Designing a minibinder against a bacterial single-stranded DNA-binding protein

Our target was the single-stranded DNA-binding protein from Comamonadaceae, shown as the chain we modelled: MNNTHPDGLMELSGELVHDAEVRTVVMGDDQTPMPVLCLLIKADRCNNSLVRSEQVYPAALRHEAEQAARGMKRGTRVTVTSPVAHLRMTMGMTTNIQVHGRAKQPKATPPKEAAHA
The binder we started from was this 67-residue minibinder: SRSFTEEDLKWIANLVANILNGSFEVDPDNPVAVAKLTDGAGEIYYAFPKPDNPSKLYIEKDGKKLV

A model of the two together, with the target as the first chain:
């Protein structure tokens, strides 16, 4: 049995219990502040299991991370993918996030006028 | 690059159970996977709660239990 983690990916689906958040985490020997898109997911088919997903963005792409977070509100369904080697109590280094559902509640629907609909 | 070994799958099953806090919903008549795994060779596996110990997982490939 070797000490290396196996190559491979794990997919997990669930629903956000809070709005997605971008945190700043200082990384590396040069202490570069990096944006990290953070999700807290209620995993499907599990009794009250909450899983964290963290996706690191390049420092230059902070606004991309923030825009992604604005699109992921509490109740949004997601599927996250992380390398097995980075699975801890967190879905670390998430490589892909697919967003499902909730697409019909965009800002383009006027709230005041929605009362007549 | 390579397929999961039996030892890999045992390690992953334990890891996934810990990540999900071993609190799985079990329907013995209609088992549902709690996670999907893809190895370096592109093979797909599914993790299921054990019916007699729902804090633990077993892993299938192509409908066959492997660990």
């Amino acid at each position: 049995m070797n000490n290396t983690h196996p190559d491979g990916l794990m997919e997990l689906s669930g629903e956000l219990v809070h709005d997605a958040e971008v945190r700043t985490v200082v990384m590396g020997d040069d202490q570069t502040p990096m944006p990290v898109l953070c999700l807290l997911i209620k995993a499907d088919r599990c009794n009250n299991s909450l899983v964290r997903s963290e996706q690191v963005y390049p420092a230059a792409l902070r606004h991309e991370a923030e825009q992604a977070a604005r699109g992921m509100k509490r109740g949004t369904r997601v599927t996250v993918t992380s390398p097995v080697a980075h699975l801890r109590m967190t879905m670390g280094m998430t490589t892909n996030i697919q967003v499902h559902g909730r697409a019909k509640q965009p800002k383009a629907t006027p709230p005041k006028e929605a009362a007549h609909a | 690059s390579r397929s999961f070994t039996e030892e890999d799958l045992k390690w992953i099953a334990n890891l996934v159970a810990n990540i999900l806090n071993g609190s799985f919903e079990v329907d013995p008549d209609n088992p549902v996977a709690v996670a999907k795994l893809t190895d370096g060779a592109g093979e797909i596996y599914y993790a299921f709660p054990k019916p007699d110990n729902p804090s633990k997982l077993y892993i299938e490939k192509d409908g066959k239990k492997l660990v």
Both the interfaces and the verdicts on binding came from computation, with models building each complex and scoring it, and nothing here was measured.

The first variant carried two changes in binder loops: phenylalanine 4 to tryptophan and alanine 33 to proline. Phe4 had lain against the target's Pro6 and Gly8, while Ala33 had made a backbone hydrogen bond to the target's Arg45. The pair was predicted to boost binding, so both changes were kept. Trp4 now rested on the target's Val84, and Pro33 only grazed Arg45. Tryptophan's larger nonpolar surface probably suited Val84, though the two changes were never separated.

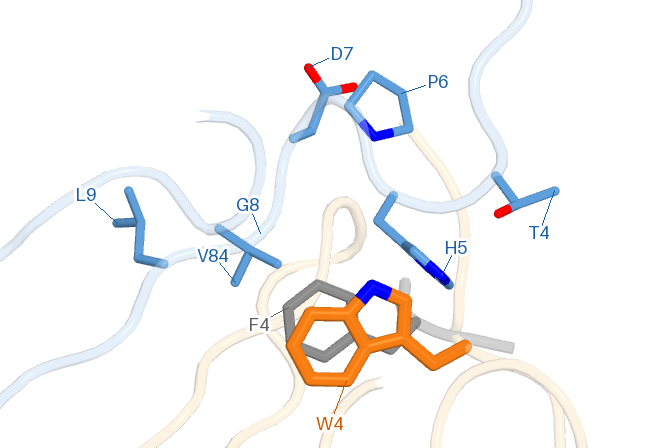
Phenylalanine 4 to tryptophan, with the target's Pro6, Gly8 and Val84 among the residues drawn; old side chain gray, new one orange, target residues blue. The close-ups each come from a single predicted structure, whose polar contacts are dashed; only those that persist from model to model count as bonds in the text.

Next came serine 1 to isoleucine, aspartate 8 to glutamine and lysine 36 to isoleucine. In the incumbent, Ser1 and Asp8 had no steady partner. Lys36, on the binder's first strand, paired backbone to backbone with the target's Glu11 and lay against it. This variant underperformed in silico, and the incumbent stayed. Ile36 kept the pairing and the contact, and Gln8 made only light touches. Isoleucine has no positive charge to offer Glu11, which may have mattered.

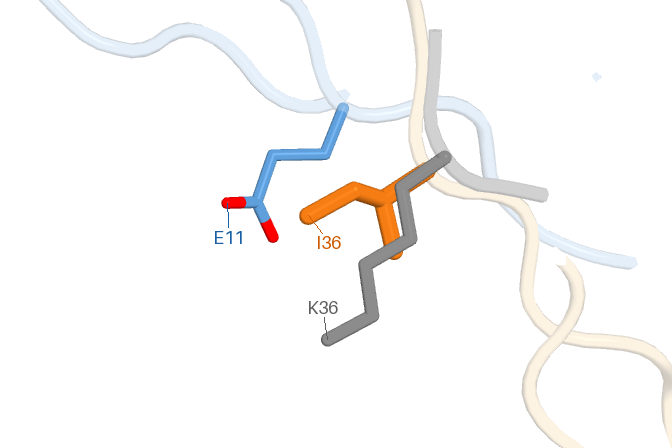
Lysine 36 to isoleucine, beside the target's Glu11.

The same strand position was then cut back further: lysine 36 to alanine, together with aspartate 8 to glycine on the first helix. The old contacts were those just described. The variant was expected to hurt binding badly, and neither change was carried forward. Ala36 held the backbone pairing with the target's Glu11 but lost the side-chain contact, and Gly8 touched nothing steadily. Again, the missing lysine charge is a plausible cause, not an isolated one.

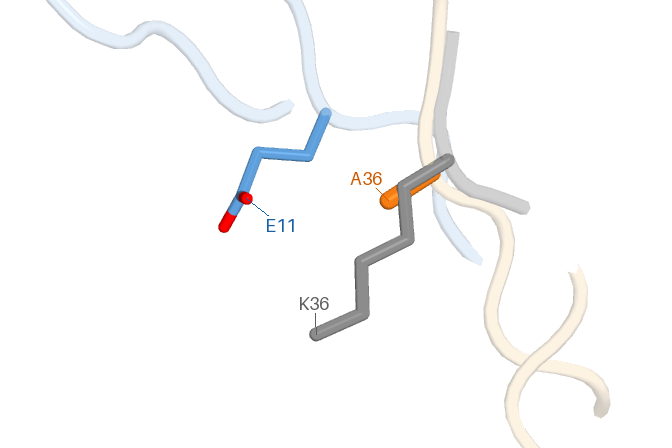
Lysine 36 to alanine, beside the target's Glu11.

Two helix changes followed: asparagine 18 to tryptophan and isoleucine 19 to tyrosine. Asn18 had just brushed the target's Met89, and Ile19 had sat on its Leu87. Predicted binding was essentially unchanged, so the incumbent stood. That is instructive, because the contacts had grown: Trp18 settled on Met89, and Tyr19 reached Met10, Val51 and Leu87. The contacts do not explain why this added surface brought no predicted gain.

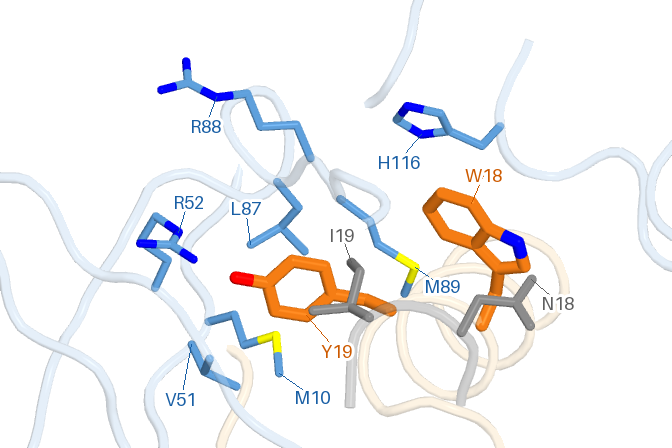
Asparagine 18 to tryptophan and isoleucine 19 to tyrosine, with the target's Met10, Val51, Leu87 and Met89 among the residues drawn.

The next variant joined leucine 20 to tyrosine, glycine 22 to tyrosine and glutamate 25 to arginine. Leu20 had covered the target's Leu12 and Cys46, with a backbone hydrogen bond to Ser49. Gly22 had skimmed Asn47 and Ser49, and Glu25 had paired its backbone with Arg45 and lain against it. The result was a predicted loss, and all three changes were dropped. Tyr20 gained contacts with Met10 and Ala43, Tyr22 found no steady partner, and Arg25 kept its pairing. Setting arginine against the target's Arg45 places like charges together, a likely handicap.

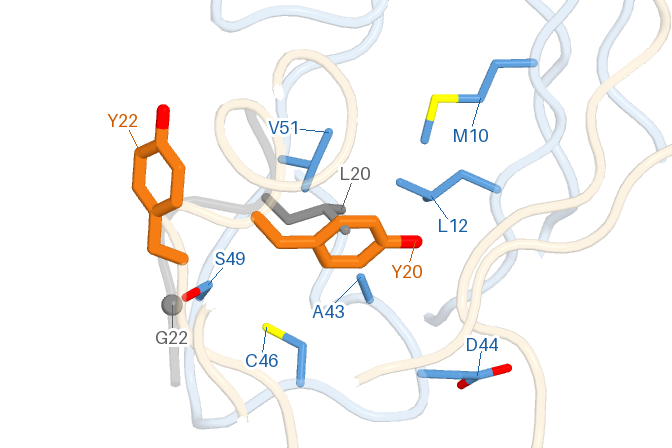
Leucine 20 and glycine 22, both to tyrosine, with the target's Leu12, Cys46 and Ser49 among the residues drawn.

Four changes then arrived at once: isoleucine 19 to phenylalanine, asparagine 21 to aspartate, phenylalanine 24 to tyrosine and lysine 36 to glycine. Beforehand, Ile19 sat on the target's Leu87, Asn21 grazed Ser49, Phe24 covered Cys46, and Lys36 partnered Glu11. Binding was predicted to diminish, and the incumbent held. Phe19 spread over Met10, Val51, Leu87 and Arg88, Tyr24 stayed on Cys46, and Asp21 lost its light touch. Gly36 retained only the backbone pairing, so the absent lysine side chain may again have cost something.

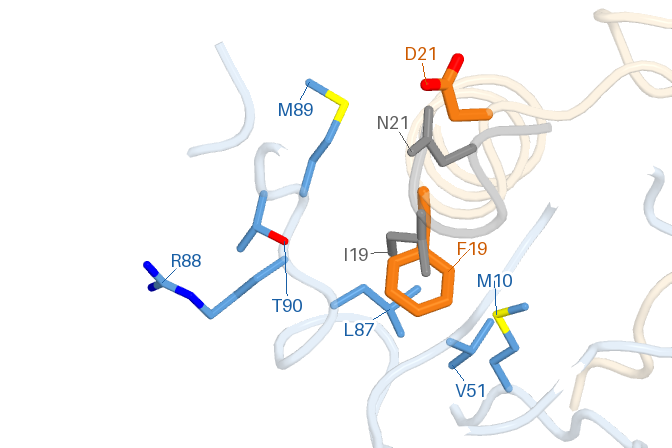
Isoleucine 19 to phenylalanine and asparagine 21 to aspartate, with the target's Met10, Val51, Leu87 and Arg88 among the residues drawn.

Back in the binder's loop, phenylalanine 24 became threonine and glutamate 25 became glutamine. Phe24 had covered the target's Cys46, and Glu25 had paired with Arg45. In silico the variant neither outperformed nor underperformed, and the incumbent was retained. Thr24 still met Cys46, while Gln25 kept the backbone pairing and added a hydrogen bond to Asn47. Both Glu25 and Gln25 are polar, which may be why the swap was tolerated.

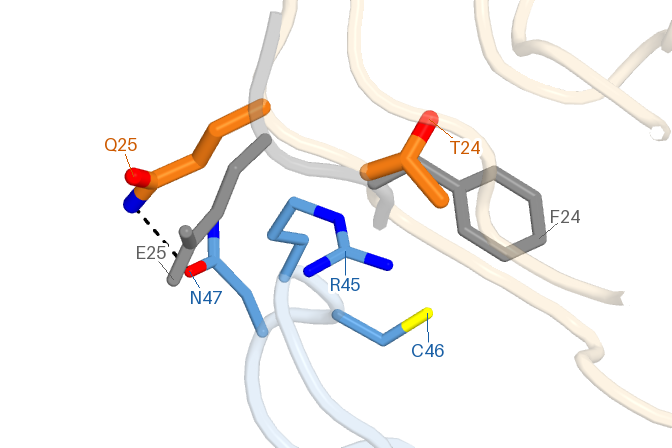
Phenylalanine 24 to threonine and glutamate 25 to glutamine, with the target's Arg45, Cys46 and Asn47.

We then had tryptophan 11 to phenylalanine, glutamate 25 to aspartate and lysine 50 to asparagine. Trp11, on the first helix, had rested on the target's His5 and Val84; Glu25 had its usual pairing with Arg45; Lys50 touched nothing steadily. No change in binding was expected, so nothing was carried forward. Phe11 moved onto Met1, His5 and Pro6, and Asp25 added a hydrogen bond to Asn47. One aromatic ring seems to have stood in for another.

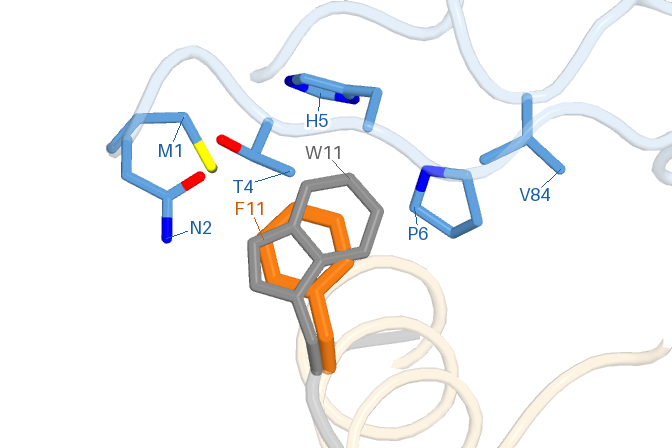
Tryptophan 11 to phenylalanine, with the target's Met1, His5, Pro6 and Val84 among the residues drawn.

Another foursome: isoleucine 12 to glutamate, phenylalanine 24 to methionine, glutamate 25 to asparagine and alanine 35 to glutamate. Ile12 had brushed the target's Val84, Phe24 had covered Cys46, Glu25 had paired with Arg45, and Ala35 had sat on Met10. The predicted loss was large, and the incumbent stayed. The model gave no trustworthy placement, so there are no new contacts to interpret. Charged glutamates facing nonpolar Val84 and Met10 are reasonable suspects.

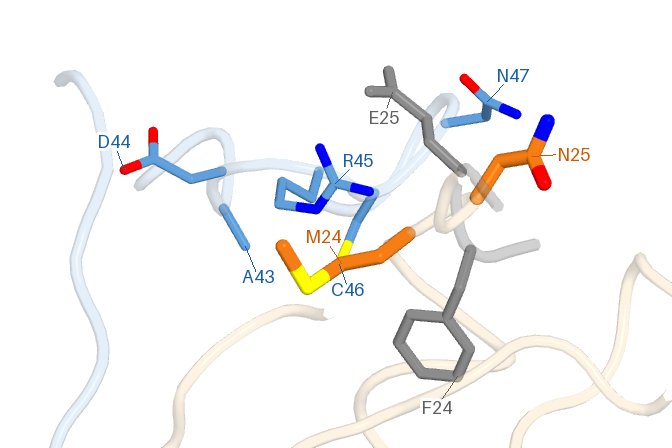
Phenylalanine 24 to methionine and glutamate 25 to asparagine, the variant laid onto the earlier design's pose, with the target's Arg45, Cys46 and Asn47 among the residues drawn.

Alanine 35 changed again, this time to arginine, with glycine 22 to arginine and glutamate 25 to methionine. Ala35 had rested on the target's Met10, Gly22 had skimmed Asn47 and Ser49, and Glu25 had paired with Arg45. This variant too was expected to hurt binding badly, and it was set aside. Its interface could not be placed reliably either. A large charged side chain against Met10 is a likely problem, but three changes share the blame.

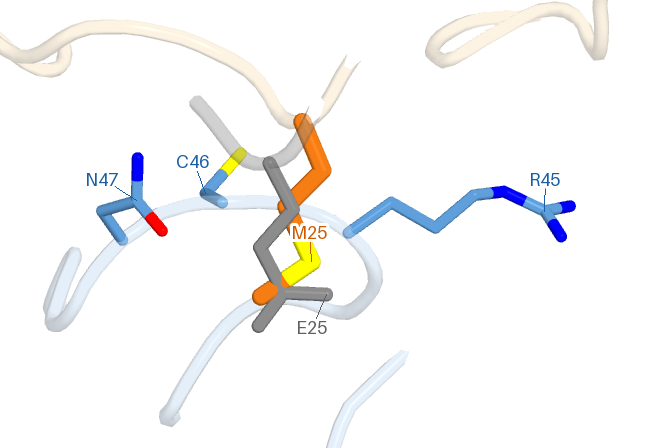
Glutamate 25 to methionine, with the target's Arg45, Cys46 and Asn47.

Then came leucine 15 to phenylalanine, leucine 37 to phenylalanine and aspartate 39 to glutamate. Leu15 had lain on the target's Leu87, Leu37 on its Met10, and Asp39 had lightly touched Asp7 and Gly8. The trio underperformed in silico, and none was adopted. Phe15 stayed on Leu87, Phe37 added Val84 to Met10, and Glu39 touched as lightly as before. These contacts do not explain the loss.

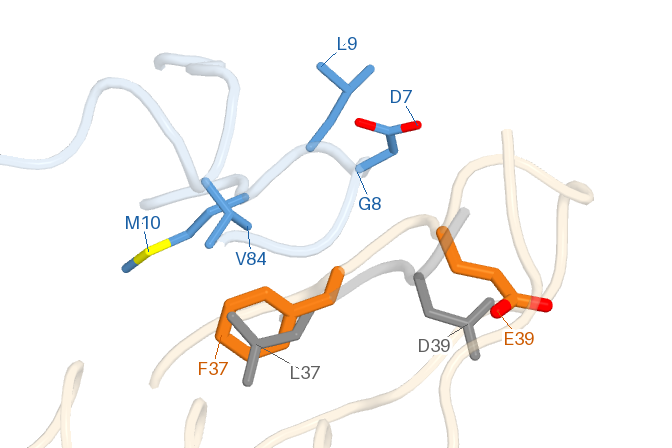
Leucine 37 to phenylalanine and aspartate 39 to glutamate, with the target's Asp7, Gly8, Met10 and Val84 among the residues drawn.

Aspartate 39 next became phenylalanine, alongside aspartate 8 to glutamate. Asp39 had only brushed the target's Asp7 and Gly8, and Asp8 had no steady contact. A large predicted loss followed, leaving the incumbent in place. Phe39 now lay against Asp7, and Glu8 barely reached Thr4. A nonpolar ring is a poor match for a charged aspartate, which may be part of the story.

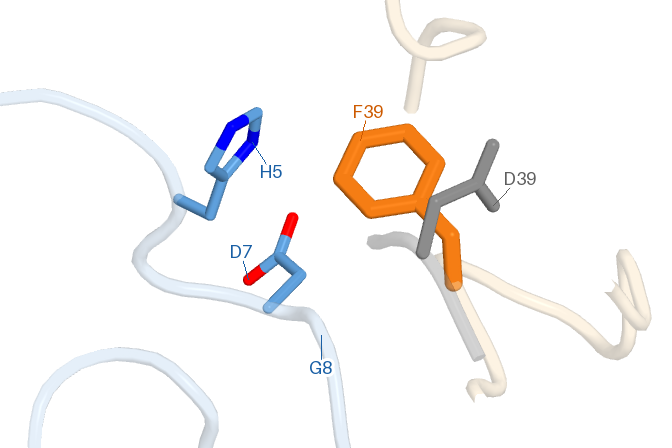
Aspartate 39 to phenylalanine, the old binder laid onto the new pose, with the target's His5, Asp7 and Gly8.

Tryptophan 11 to methionine was tried with leucine 37 to phenylalanine and aspartate 39 to glutamine. The old partners were the target's His5 and Val84 for Trp11, Met10 for Leu37, and Asp7 and Gly8, lightly, for Asp39. Binding was predicted to diminish, and the incumbent survived. Met11 sat on Pro6, Phe37 touched Met10 and Val84, and Gln39 formed a hydrogen bond to Asp7. Methionine gives up the aromatic ring beside His5, perhaps at a cost the new contacts did not repay.

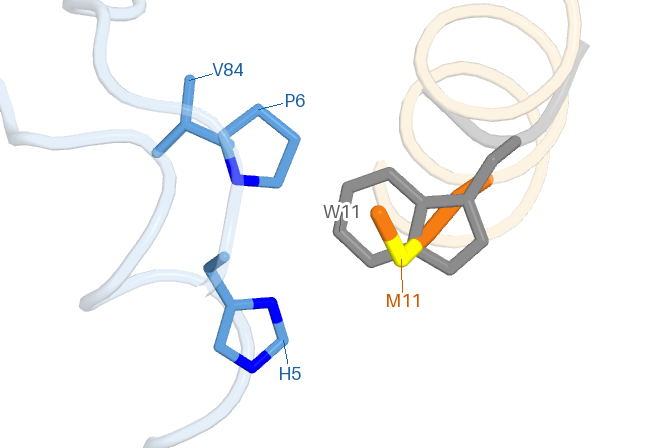
Tryptophan 11 to methionine, with the target's His5, Pro6 and Val84.

Position 11 came round once more, as tryptophan 11 to tyrosine, with valine 32 to lysine in the loop. Trp11 had its contacts with the target's His5 and Val84, and Val32 lay on Arg45. This variant outperformed the incumbent in silico and replaced it, both changes included. Tyr11 formed a hydrogen bond to His5 and rested on His5 and Pro6; Lys32 stayed against Arg45. Tyrosine offers a ring plus a polar hydroxyl, a sensible fit for His5.

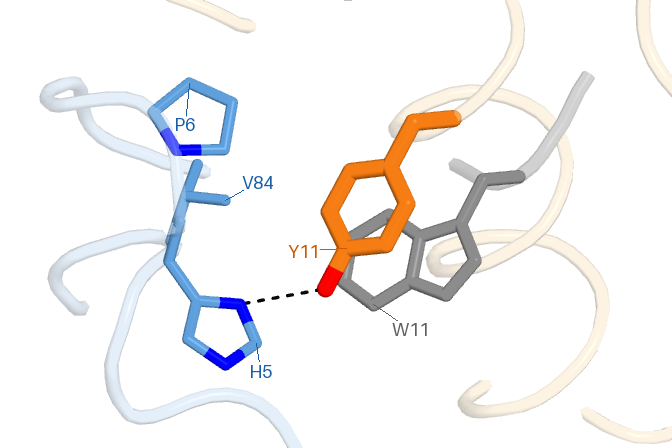
Tryptophan 11 to tyrosine, with the target's His5, Pro6 and Val84.

On that new incumbent we saw isoleucine 12 to leucine, asparagine 21 to glycine and glutamate 25 to asparagine. Ile12 had touched the target's Pro6, Asn21 had grazed Ser49, and Glu25 had paired with Arg45. The three together were expected to help, and all were kept. Leu12 reached both Pro6 and Val84, and Gly21 still grazed Ser49. Asn25 held the pairing and added a hydrogen bond to Asn47. Nonpolar leucine suits Pro6 and Val84, but the gain cannot be assigned to any one change.

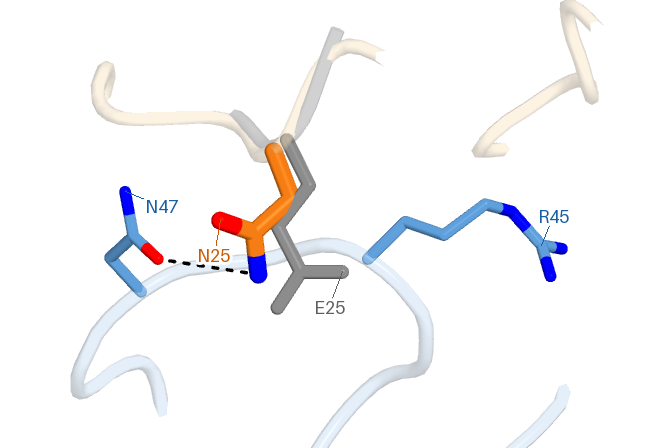
Glutamate 25 to asparagine, with the target's Arg45 and Asn47.

Four more changes followed: aspartate 8 to threonine, leucine 12 to valine, glycine 40 to proline and isoleucine 44 to valine. Asp8 had touched the target's Pro6, Leu12 had covered Pro6 and Val84, Gly40 had skimmed Asp7 and Gly8, and Ile44 had no steady contact. Here was another predicted gain, and all four were carried forward. Thr8 stayed on Pro6, Val12 only grazed it, and Pro40 now lay on Asp7. Proline supplies a side-chain surface that glycine lacks, which may have helped.

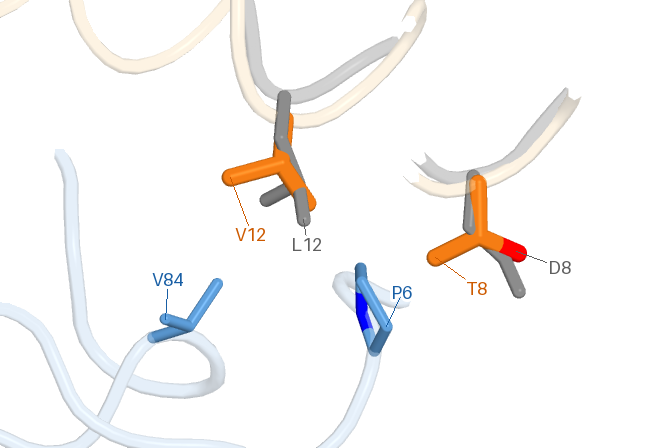
Aspartate 8 to threonine and leucine 12 to valine, with the target's Pro6 and Val84.

Against this incumbent stood phenylalanine 24 to leucine and alanine 35 to tyrosine. Phe24 had covered the target's Cys46, and Ala35 its Met10. The variant underperformed by a wide margin in silico, so both were discarded. Leu24 kept Cys46, and Tyr35 touched Met10 and Leu12. Elsewhere, however, the binder's Ile19 lost Arg88, Leu20 lost Met10, and Ser23 lost a hydrogen bond to Asn47. Tyrosine's bulk in alanine's place may have disturbed these neighbors.

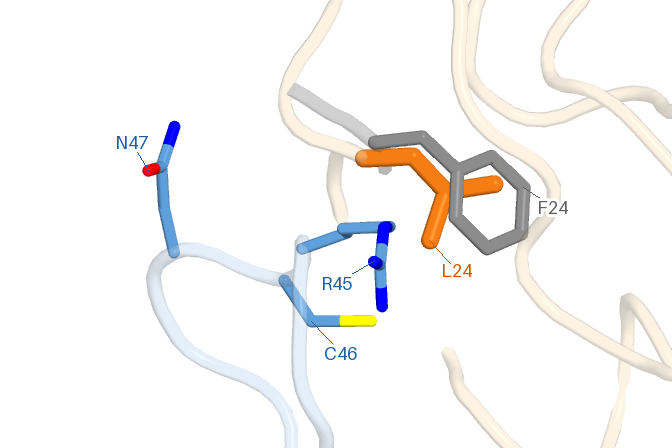
Phenylalanine 24 to leucine, with the target's Arg45, Cys46 and Asn47.

Next were isoleucine 19 to valine, glycine 21 to phenylalanine and leucine 37 to tyrosine. Ile19 had rested on the target's Leu87 and Arg88, Gly21 had grazed Ser49, and Leu37 had lain on Met10. Binding was predicted to fall sharply, and the incumbent remained. Val19 merely grazed its old partners, Phe21 found Met89, and Tyr37 kept Met10, while the binder's Leu20 and Ala35 both lost Met10. Valine's smaller side chain probably explains the weaker contact at 19, if not the whole loss.

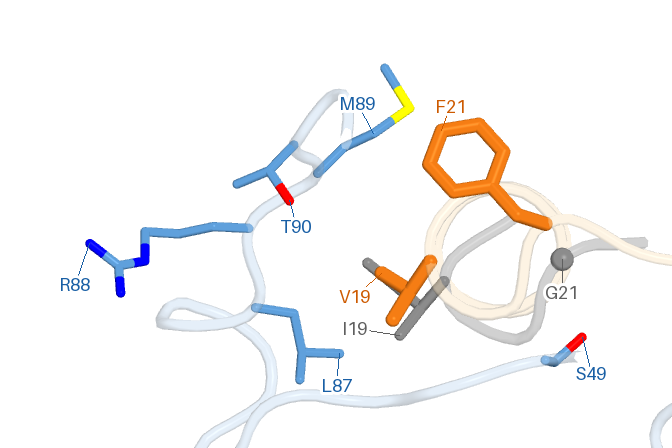
Isoleucine 19 to valine and glycine 21 to phenylalanine, with the target's Ser49, Leu87, Arg88 and Met89 among the residues drawn.

Valine 16 to methionine was then paired with asparagine 25 to histidine. Val16 had covered the target's Met10, and Asn25 had paired with Arg45. The pair was a predicted loss, and neither was kept. Met16 and His25 preserved those contacts, but Trp4 lost its hydrogen bond to the backbone of Asp7, and Tyr11 lost the one to His5. Losing those polar contacts may have outweighed some new nonpolar ones.

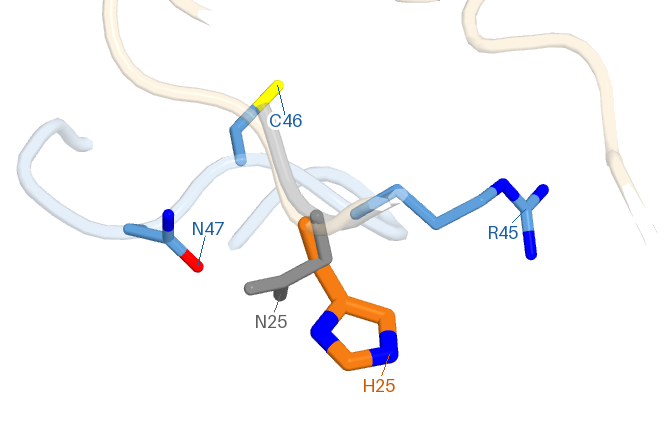
Asparagine 25 to histidine, with the target's Arg45, Cys46 and Asn47.

The overall best was therefore the variant that brought in Thr8, Val12, Pro40 and Val44, on top of Trp4, Tyr11, Gly21, Asn25, Lys32 and Pro33. It was predicted to bind far better than the starting design: SRSWTEETLKYVANLVANILGGSFNVDPDNPKPVAKLTDPAGEVYYAFPKPDNPSKLYIEKDGKKLV

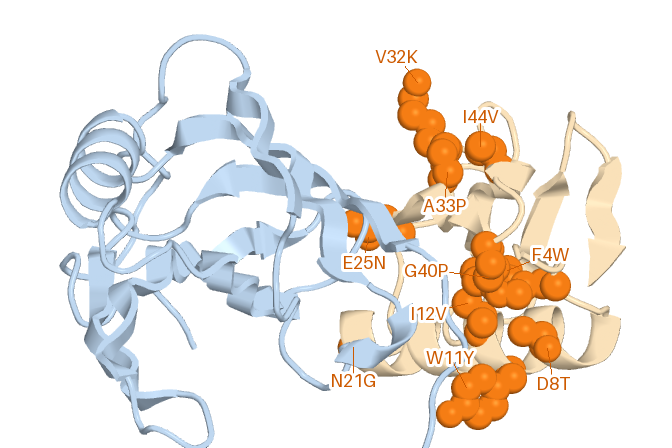
The whole complex, target pale blue and binder pale orange, with the side chains that differ from the start as orange spheres.

What, then, does this target want from a binder, as far as the predictions go? Around the target's His5, Pro6 and Val84, they favor tryptophan at binder position 4 and an aromatic residue at 11, with tyrosine the best seen. Position 12 did well with modest nonpolar side chains. Over Met10, Cys46 and Leu87, they favor keeping Val16, Ile19, Leu20, Phe24 and Leu37; larger replacements there brought no predicted gain, even when they touched more of the target. Position 35 wants to stay small: glutamate, arginine and tyrosine each appeared in variants with large predicted losses.

Along the edges, backbone pairing joins the binder's Ser23, Asn25, Lys36 and Thr38 to the target's Asn47, Arg45, Glu11 and Leu9. Pairing alone was not enough, since isoleucine, alanine and glycine at 36 all kept it and all sat in losing variants; lysine opposite Glu11 looks worth keeping. At 25, asparagine was in a winning set, and glutamine and aspartate were tolerated, whereas arginine, methionine and histidine came with losses. Yet Lys32 also sits by Arg45 in the best design, so positive charge there is not ruled out everywhere. Near Asp7, Pro40 looks useful, and every replacement of Asp39 accompanied a loss. Most changes travelled in company, so these are leanings to test one at a time.